Interviewer: The target is a rhodanese domain-containing protein from Entamoeba: MSCMSIIPSRLDYINCKDVVELITSNSNKKRFIIIDVRGNDVGDLVIHTAINIPSPNFKETATSLASIYKDYDLIIIHCMMSQTRGPTCAMILNECFKKEKYKESHVQIRILRGGFERFYSEYGERRELFDVVH

The starting nanobody, numbered sequentially along its chain, is: EVQLVESGGRLVRTGGSLRLSCAASGSISRIVLMGWFRQAPGKEREVVALIDSRRGGTWHADFVKGRFTISRDNAKNTVYLQMNSLKPEDTAVYYCAAKLPASIDFYWGQGTQVTVSS

Folding the sequences together gives this model.
Amino acid sequence: MSCMSIIPSRLDYINCKDVVELITSNSNKKRFIIIDVRGNDVGDLVIHTAINIPSPNFKETATSLASIYKDYDLIIIHCMMSQTRGPTCAMILNECFKKEKYKESHVQIRILRGGFERFYSEYGERRELFDVVH
Amino acid sequence: EVQLVESGGRLVRTGGSLRLSCAASGSISRIVLMGWFRQAPGKEREVVALIDSRRGGTWHADFVKGRFTISRDNAKNTVYLQMNSLKPEDTAVYYCAAKLPASIDFYWGQGTQVTVSS
Repeated sequence: MSCMSIIPSRLDYINCKDVVELITSNSNKKRFIIIDVRGNDVGDLVIHTAINIPSPNFKETATSLASIYKDYDLIIIHCMMSQTRGPTCAMILNECFKKEKYKESHVQIRILRGGFERFYSEYGERRELFDVVH
Repeated sequence: EVQLVESGGRLVRTGGSLRLSCAASGSISRIVLMGWFRQAPGKEREVVALIDSRRGGTWHADFVKGRFTISRDNAKNTVYLQMNSLKPEDTAVYYCAAKLPASIDFYWGQGTQVTVSS
């Protein structure tokens, strides 16, 4: 039996400290995008460089996101706590990447463990890690 | 804090071609996505094409696939929409748009009118 029948999952979690490294040093020069799927609970801040695509709208946009970011290394998705909305949106995007046209894409999808709540709890004092919502 | 100025809209015949331009200024280093939307009279604004500002990945709506191409020059301040094989159905005001971090909505240009005659 060929080992090629074992294809690694694109989905996994990423810890806050690793996102901080990406935003600051990015020593491995990863091509990444952070997508915040919070809706009405988005407050005054998002994680630095994140774009907000509320989870109710995510299914409509997932096809475009897959096409735009198919050559990135990482797509990081989160909501407030990454327990429901974040994982759901990540699974929707993962389904898009199962299409034959993405078989050459190596992009990985990561759910931020603990979501915005944990990130803010651990790193809220470091203002450079956030952008102000307008 | 981002300004977008479109140009290039005009009257063209069916089957013709047109290139729209969008110059961005202001806080352009923060732009994550740029794109083109269009709005025909009496219809909702609809997305036509999007481009990633960093790596240049693109997406095109199915109704324009194969006919329109979004692109960006290497200076990263100008985005284009090359429109080929134009149809009367493509008649609309075309808007340049930019998405920044922490922005709920896109920033919009003033729009440029494209009219495709029979």

Designer: Every structure here is predicted, and every effect on binding is computed from those models rather than measured.

Interviewer: How does V32T+K99S fare?

Designer: It ranks far worse. The binder's Val32 in CDR1 and Lys99 in CDR3 both rest on target Ile51, and Lys99 hydrogen-bonds to the backbone of target Asn52. The variant has no reliable placement. Serine is probably too short to keep that bond, though either swap could be responsible.

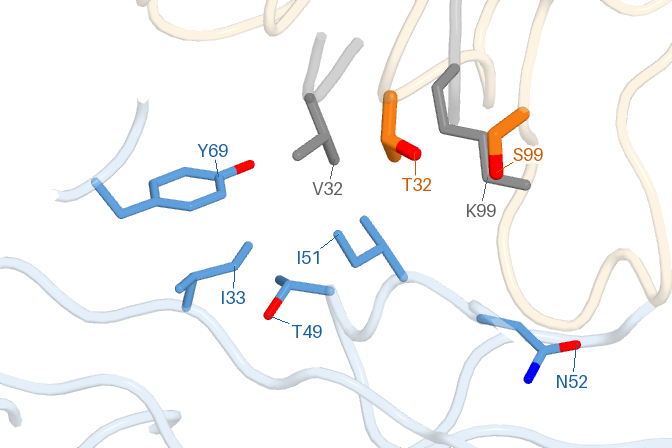
V32T+K99S near target Ile51 and Asn52, with old side chains gray, new ones orange and target residues blue. Here and below, any dashes link polar atoms that lie close in one sampled model; the discussion ignores those that don't recur across predictions.

Interviewer: What about L50I+P101L?

Designer: Far worse too, with an uncertain binding position. Binder Leu50 in CDR2 originally lies against target Ile68, and Pro101 in CDR3 against target Thr49 and Asp131. Altered branching or the loss of proline's rigidity might spoil those fits.

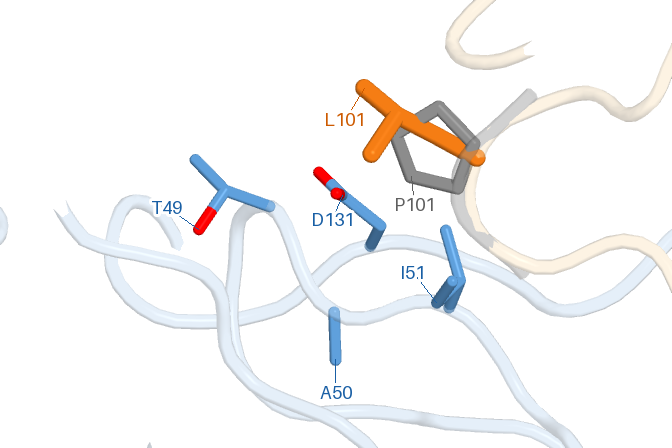
P101L beside target Thr49 and Asp131.

Interviewer: And D52E?

Designer: This swap alone ranks far worse. In CDR2, Asp52 nestles among target Ile68, Tyr69 and Tyr72, hydrogen-bonding to the last. Glutamate keeps the charge, yet no dependable complex emerges, suggesting that side-chain length matters here.

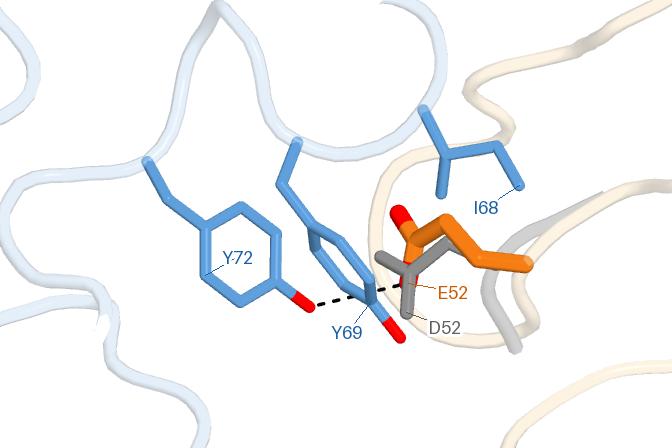
D52E with target Ile68, Tyr69 and Tyr72.

Interviewer: What does I104V do?

Designer: The ranking is about the same, so the starting design stays. Ile104 in CDR3 sits against target Val133, while the smaller valine only grazes target Asn52, Val133 and His134. The salt bridge from binder Arg30 to target Asp131 also disappears. The contacts don't explain why these losses cost so little.

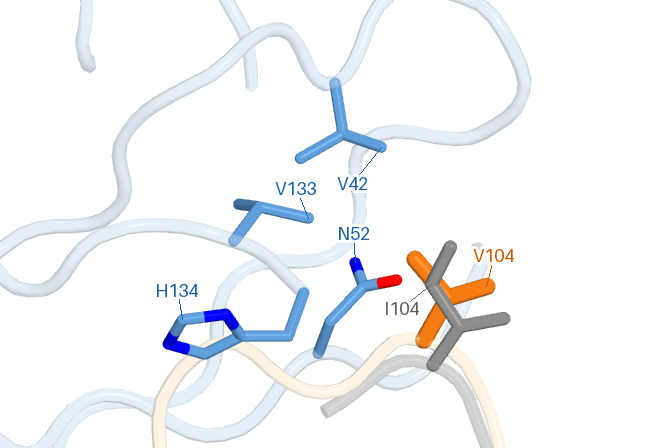
I104V near target Asn52, Val133 and His134.

Interviewer: How about L33I+I104L?

Designer: It ranks better and becomes the best design so far. In CDR1, residue 33 trades its contact with target Ile68 for glancing ones with Ile51 and Tyr69. Binder Leu104 keeps the hydrophobic contact with target Val133, while binder Pro101 comes away from target Asp131. The new shapes may fit more comfortably, but the contacts show no clear gain, and neither swap can take sole credit.

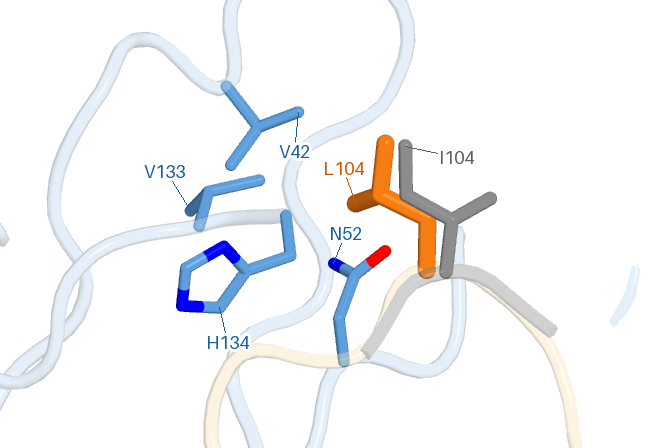
I104L near target Val42, Val133 and His134.

Interviewer: From there, what happens with G57M?

Designer: The variant ranks far worse. Gly57 in CDR2 only brushes target Ile68, and with methionine the binder cannot be placed with confidence. Perhaps the loop needs glycine's backbone freedom.

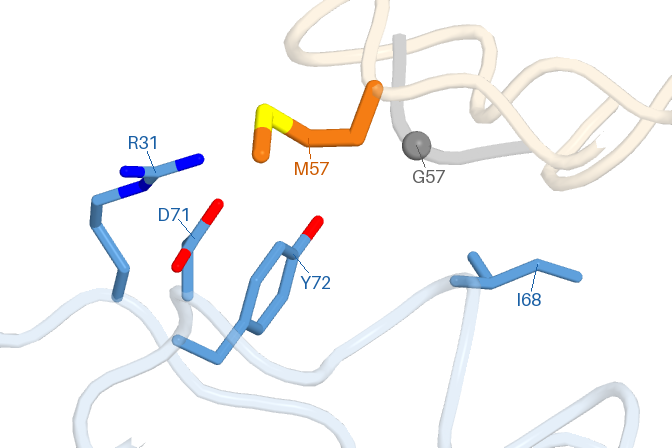
G57M with target Arg31, Ile68, Asp71 and Tyr72.

Interviewer: And D52K+L104I?

Designer: That pair ranks far worse, and its modelled complex is unreliable. Binder residue 104, next to target Val133, merely returns to its starting isoleucine. Suspicion therefore falls on the long, positive lysine replacing the aspartate that bonds to target Tyr72, although this variant doesn't isolate it.

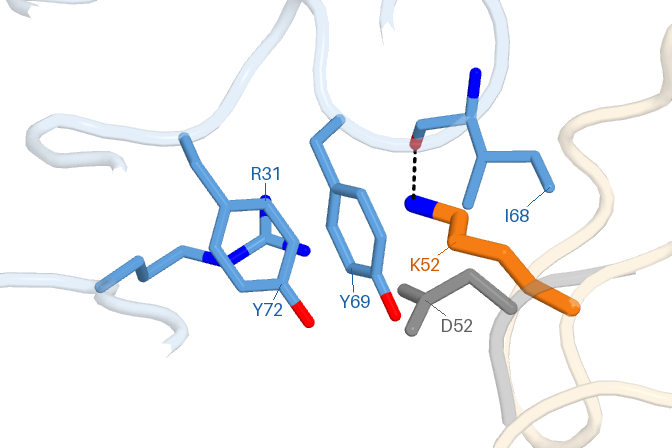
D52K near target Arg31, Tyr69 and Tyr72.

Interviewer: Where does G57Y+L100P rank?

Designer: Far worse than the best design so far. Binder Gly57 and CDR3's Leu100 make only light contact with target Ile68 and Ile51, respectively, yet the variant finds no convincing position. Removing glycine and adding proline both restrict the backbone, so loop shape may be the problem.

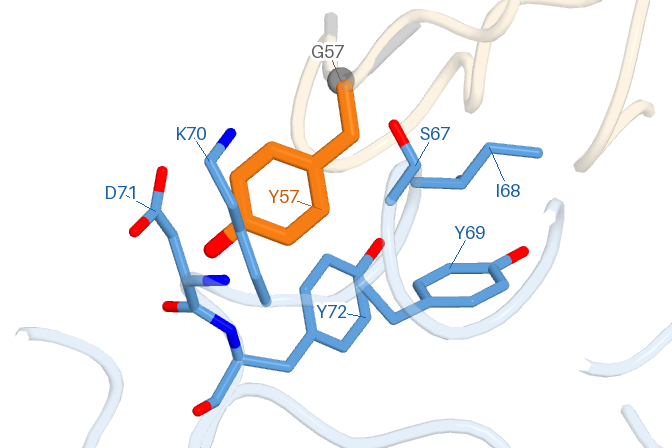
G57Y laid onto the earlier design's pose, near target Ile68, Asp71 and Tyr72.

Interviewer: What about R30K+A102W?

Designer: It also ranks far worse. Arg30 in CDR1 forms a salt bridge with target Asp131. Ala102 in CDR3 lies against that same aspartate and makes backbone hydrogen bonds with target Ala50 and His134. The new arrangement is too uncertain to read, but tryptophan could crowd this close approach, or lysine could alter the salt bridge.

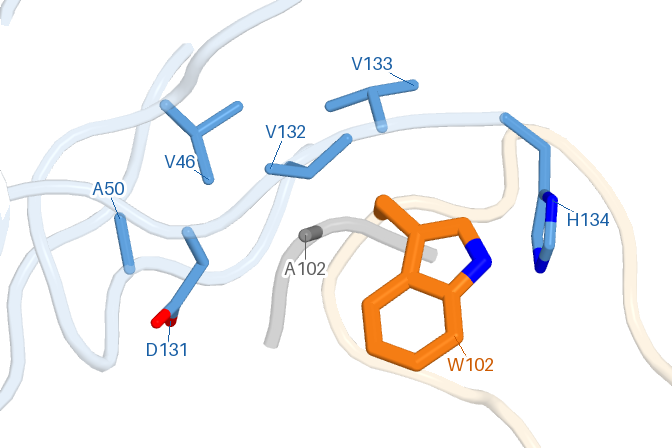
A102W among target Ala50, Asp131 and His134.

Interviewer: How does V32A+S103A do?

Designer: It ranks better, and both swaps are carried forward. Binder Ala32 only skims target Ile51 and Tyr69, where valine pressed on Ile51. Ala103 in CDR3 stays lightly against target Asn52 and now grazes His134. Meanwhile, binder Ile33 settles onto target Ile68 as binder Leu50 and Asp52 ease off it. The smaller side chains may let the loops reseat, though their separate effects are unknown.

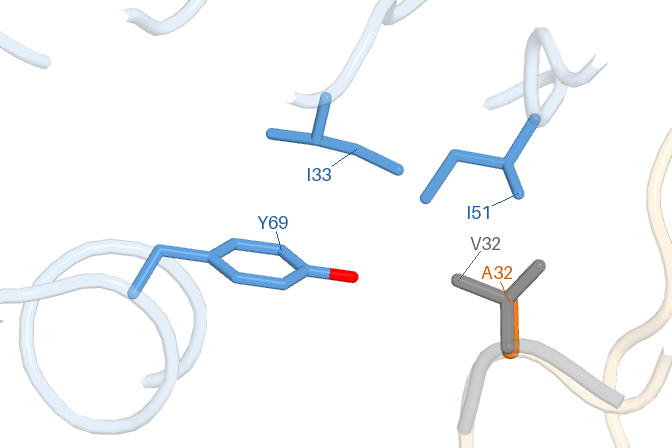
V32A near target Ile33, Ile51 and Tyr69.

Interviewer: And A102G+L104I?

Designer: This one ranks far worse, with no trustworthy placement. Beforehand, binder Ala102 pairs with the target backbone and Leu104 meets target Val133. Glycine could make the same hydrogen bonds, but it lacks the methyl group and may loosen the loop. Isoleucine could contribute too.

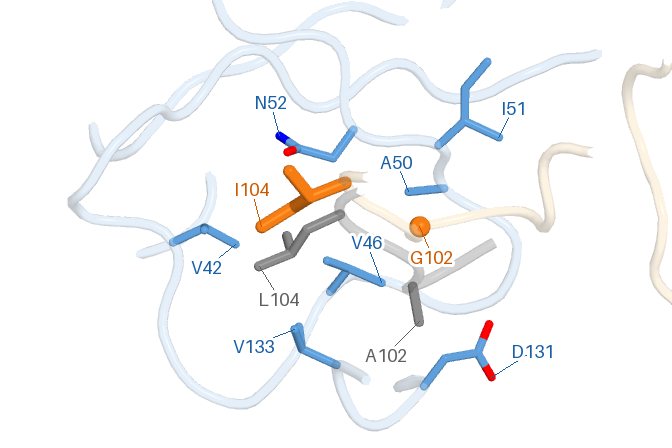
A102G+L104I laid onto the earlier design's pose, near target Ala50, Asp131 and Val133.

Interviewer: What comes of D52E+W59T?

Designer: A far worse ranking, and a binding position left in doubt. Trp59 in CDR2 spreads across target Thr63, Ser64 and Ser67, a helical surface that threonine probably cannot cover. But D52E already ranks far worse alone in the starting design, so the cost of losing tryptophan is unclear.

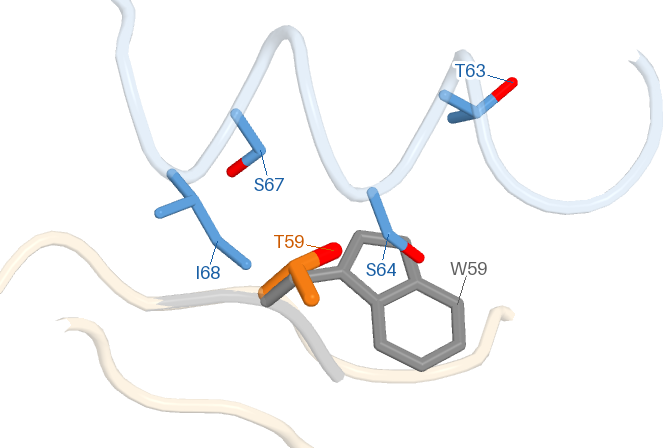
W59T beside target Thr63, Ser64, Ser67 and Ile68.

Interviewer: What about R55F?

Designer: It ranks better, giving a new best design so far. Arg55 in CDR2 lies against target Arg31 and Tyr72, which puts two positive charges close together. Phenylalanine keeps both contacts without the charge. It likely relieves repulsion while offering a ring suited to both arginine and tyrosine.

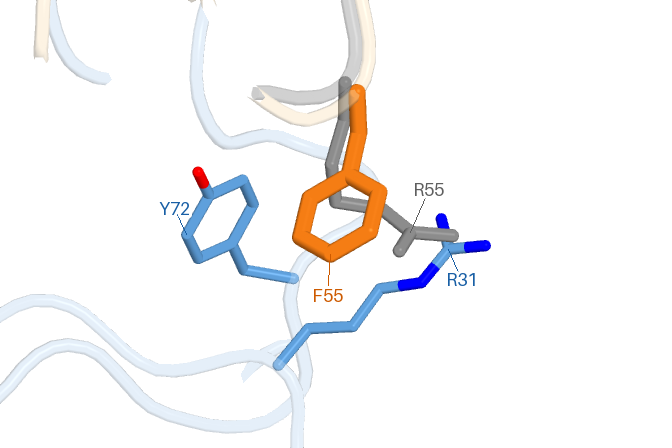
R55F with target Arg31 and Tyr72.

Interviewer: How does R54L+A102W compare?

Designer: It ranks worse. Arg54 in CDR2 hydrogen-bonds to the backbone of target Phe32, whereas leucine loses that bond and just brushes target Tyr72. Binder Trp102 leans on target His134 and keeps the backbone bond there, but gives up the bond to target Ala50 and the contact with Asp131. Tryptophan can thus be accommodated, and losses at either position could explain the drop.

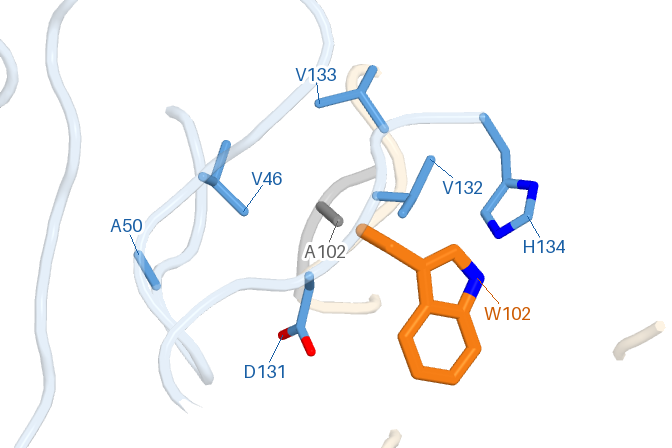
A102W near target Ala50, Asp131 and His134.

Interviewer: And L50Q+G57Y?

Designer: Far worse, despite new contacts. Both original binder residues touch the target only lightly. Gln50 now hydrogen-bonds to target Ser64, while Tyr57 bonds to target Arg31 and lies against Ile68, Asp71 and Tyr72. Binder Asp52, however, loses its contact with target Tyr69. The contacts don't explain so large a fall, though loop strain or burying a polar group might.

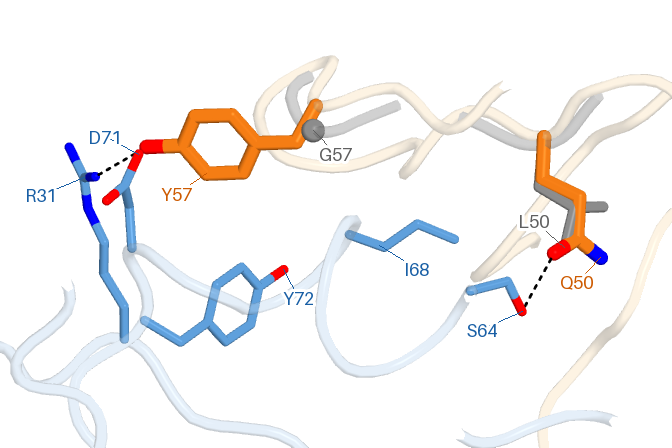
L50Q+G57Y with target Arg31, Ser64, Ile68, Asp71 and Tyr72.

Interviewer: Which design is best overall?

Designer: The one carrying V32A+L33I+R55F+S103A+I104L. It ranks far better than the start, and its interface is predicted with confidence. Its sequence is: EVQLVESGGRLVRTGGSLRLSCAASGSISRIAIMGWFRQAPGKEREVVALIDSRFGGTWHADFVKGRFTISRDNAKNTVYLQMNSLKPEDTAVYYCAAKLPAALDFYWGQGTQVTVSS

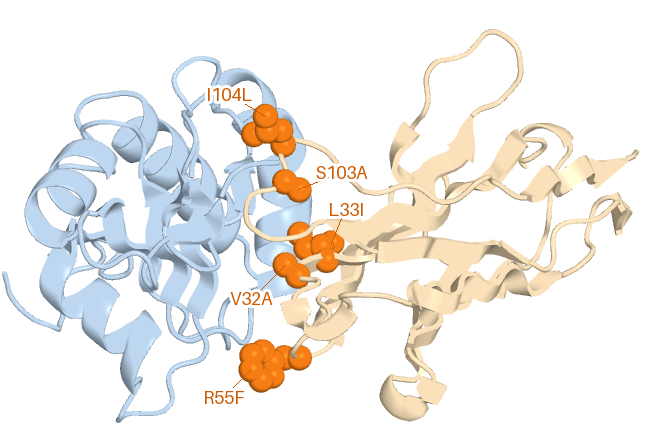
The whole final complex, with the target pale blue, the binder pale orange and side chains that differ from the start as orange spheres.

Interviewer: What does this target want from a binder?

Designer: In CDR2, the predictions favor a short hydrogen-bonding aspartate at 52 against target Tyr69 and Tyr72, and an uncharged aromatic at 55 beside target Arg31. Single swaps support both, along with keeping glycine at 57. The modelled interface also uses the broad ring of binder Trp59 on the target helix, and hydrogen bonds from binder Arg54 to target Phe32 and from the backbone of binder Thr58 to target Ser67.

In CDR3, they favor a long lysine at 99 reaching target Ile51 and Asn52, proline at 101 on target Thr49, a small alanine at 102 pairing with the target backbone, and an aliphatic residue at 104 on target Val133. CDR1 supplies Arg30 for target Asp131 and Ile33 for target Ile68, and alanines suit binder positions 32 and 103 together. Most of this rests on paired swaps and contacts, so it is less certain.

The predictions argue against a longer residue at binder position 52, positive charge at 55, bulk at 57, and probably glycine or tryptophan at 102. They favor modest adjustments around the existing hydrogen bonds over simply adding contacts.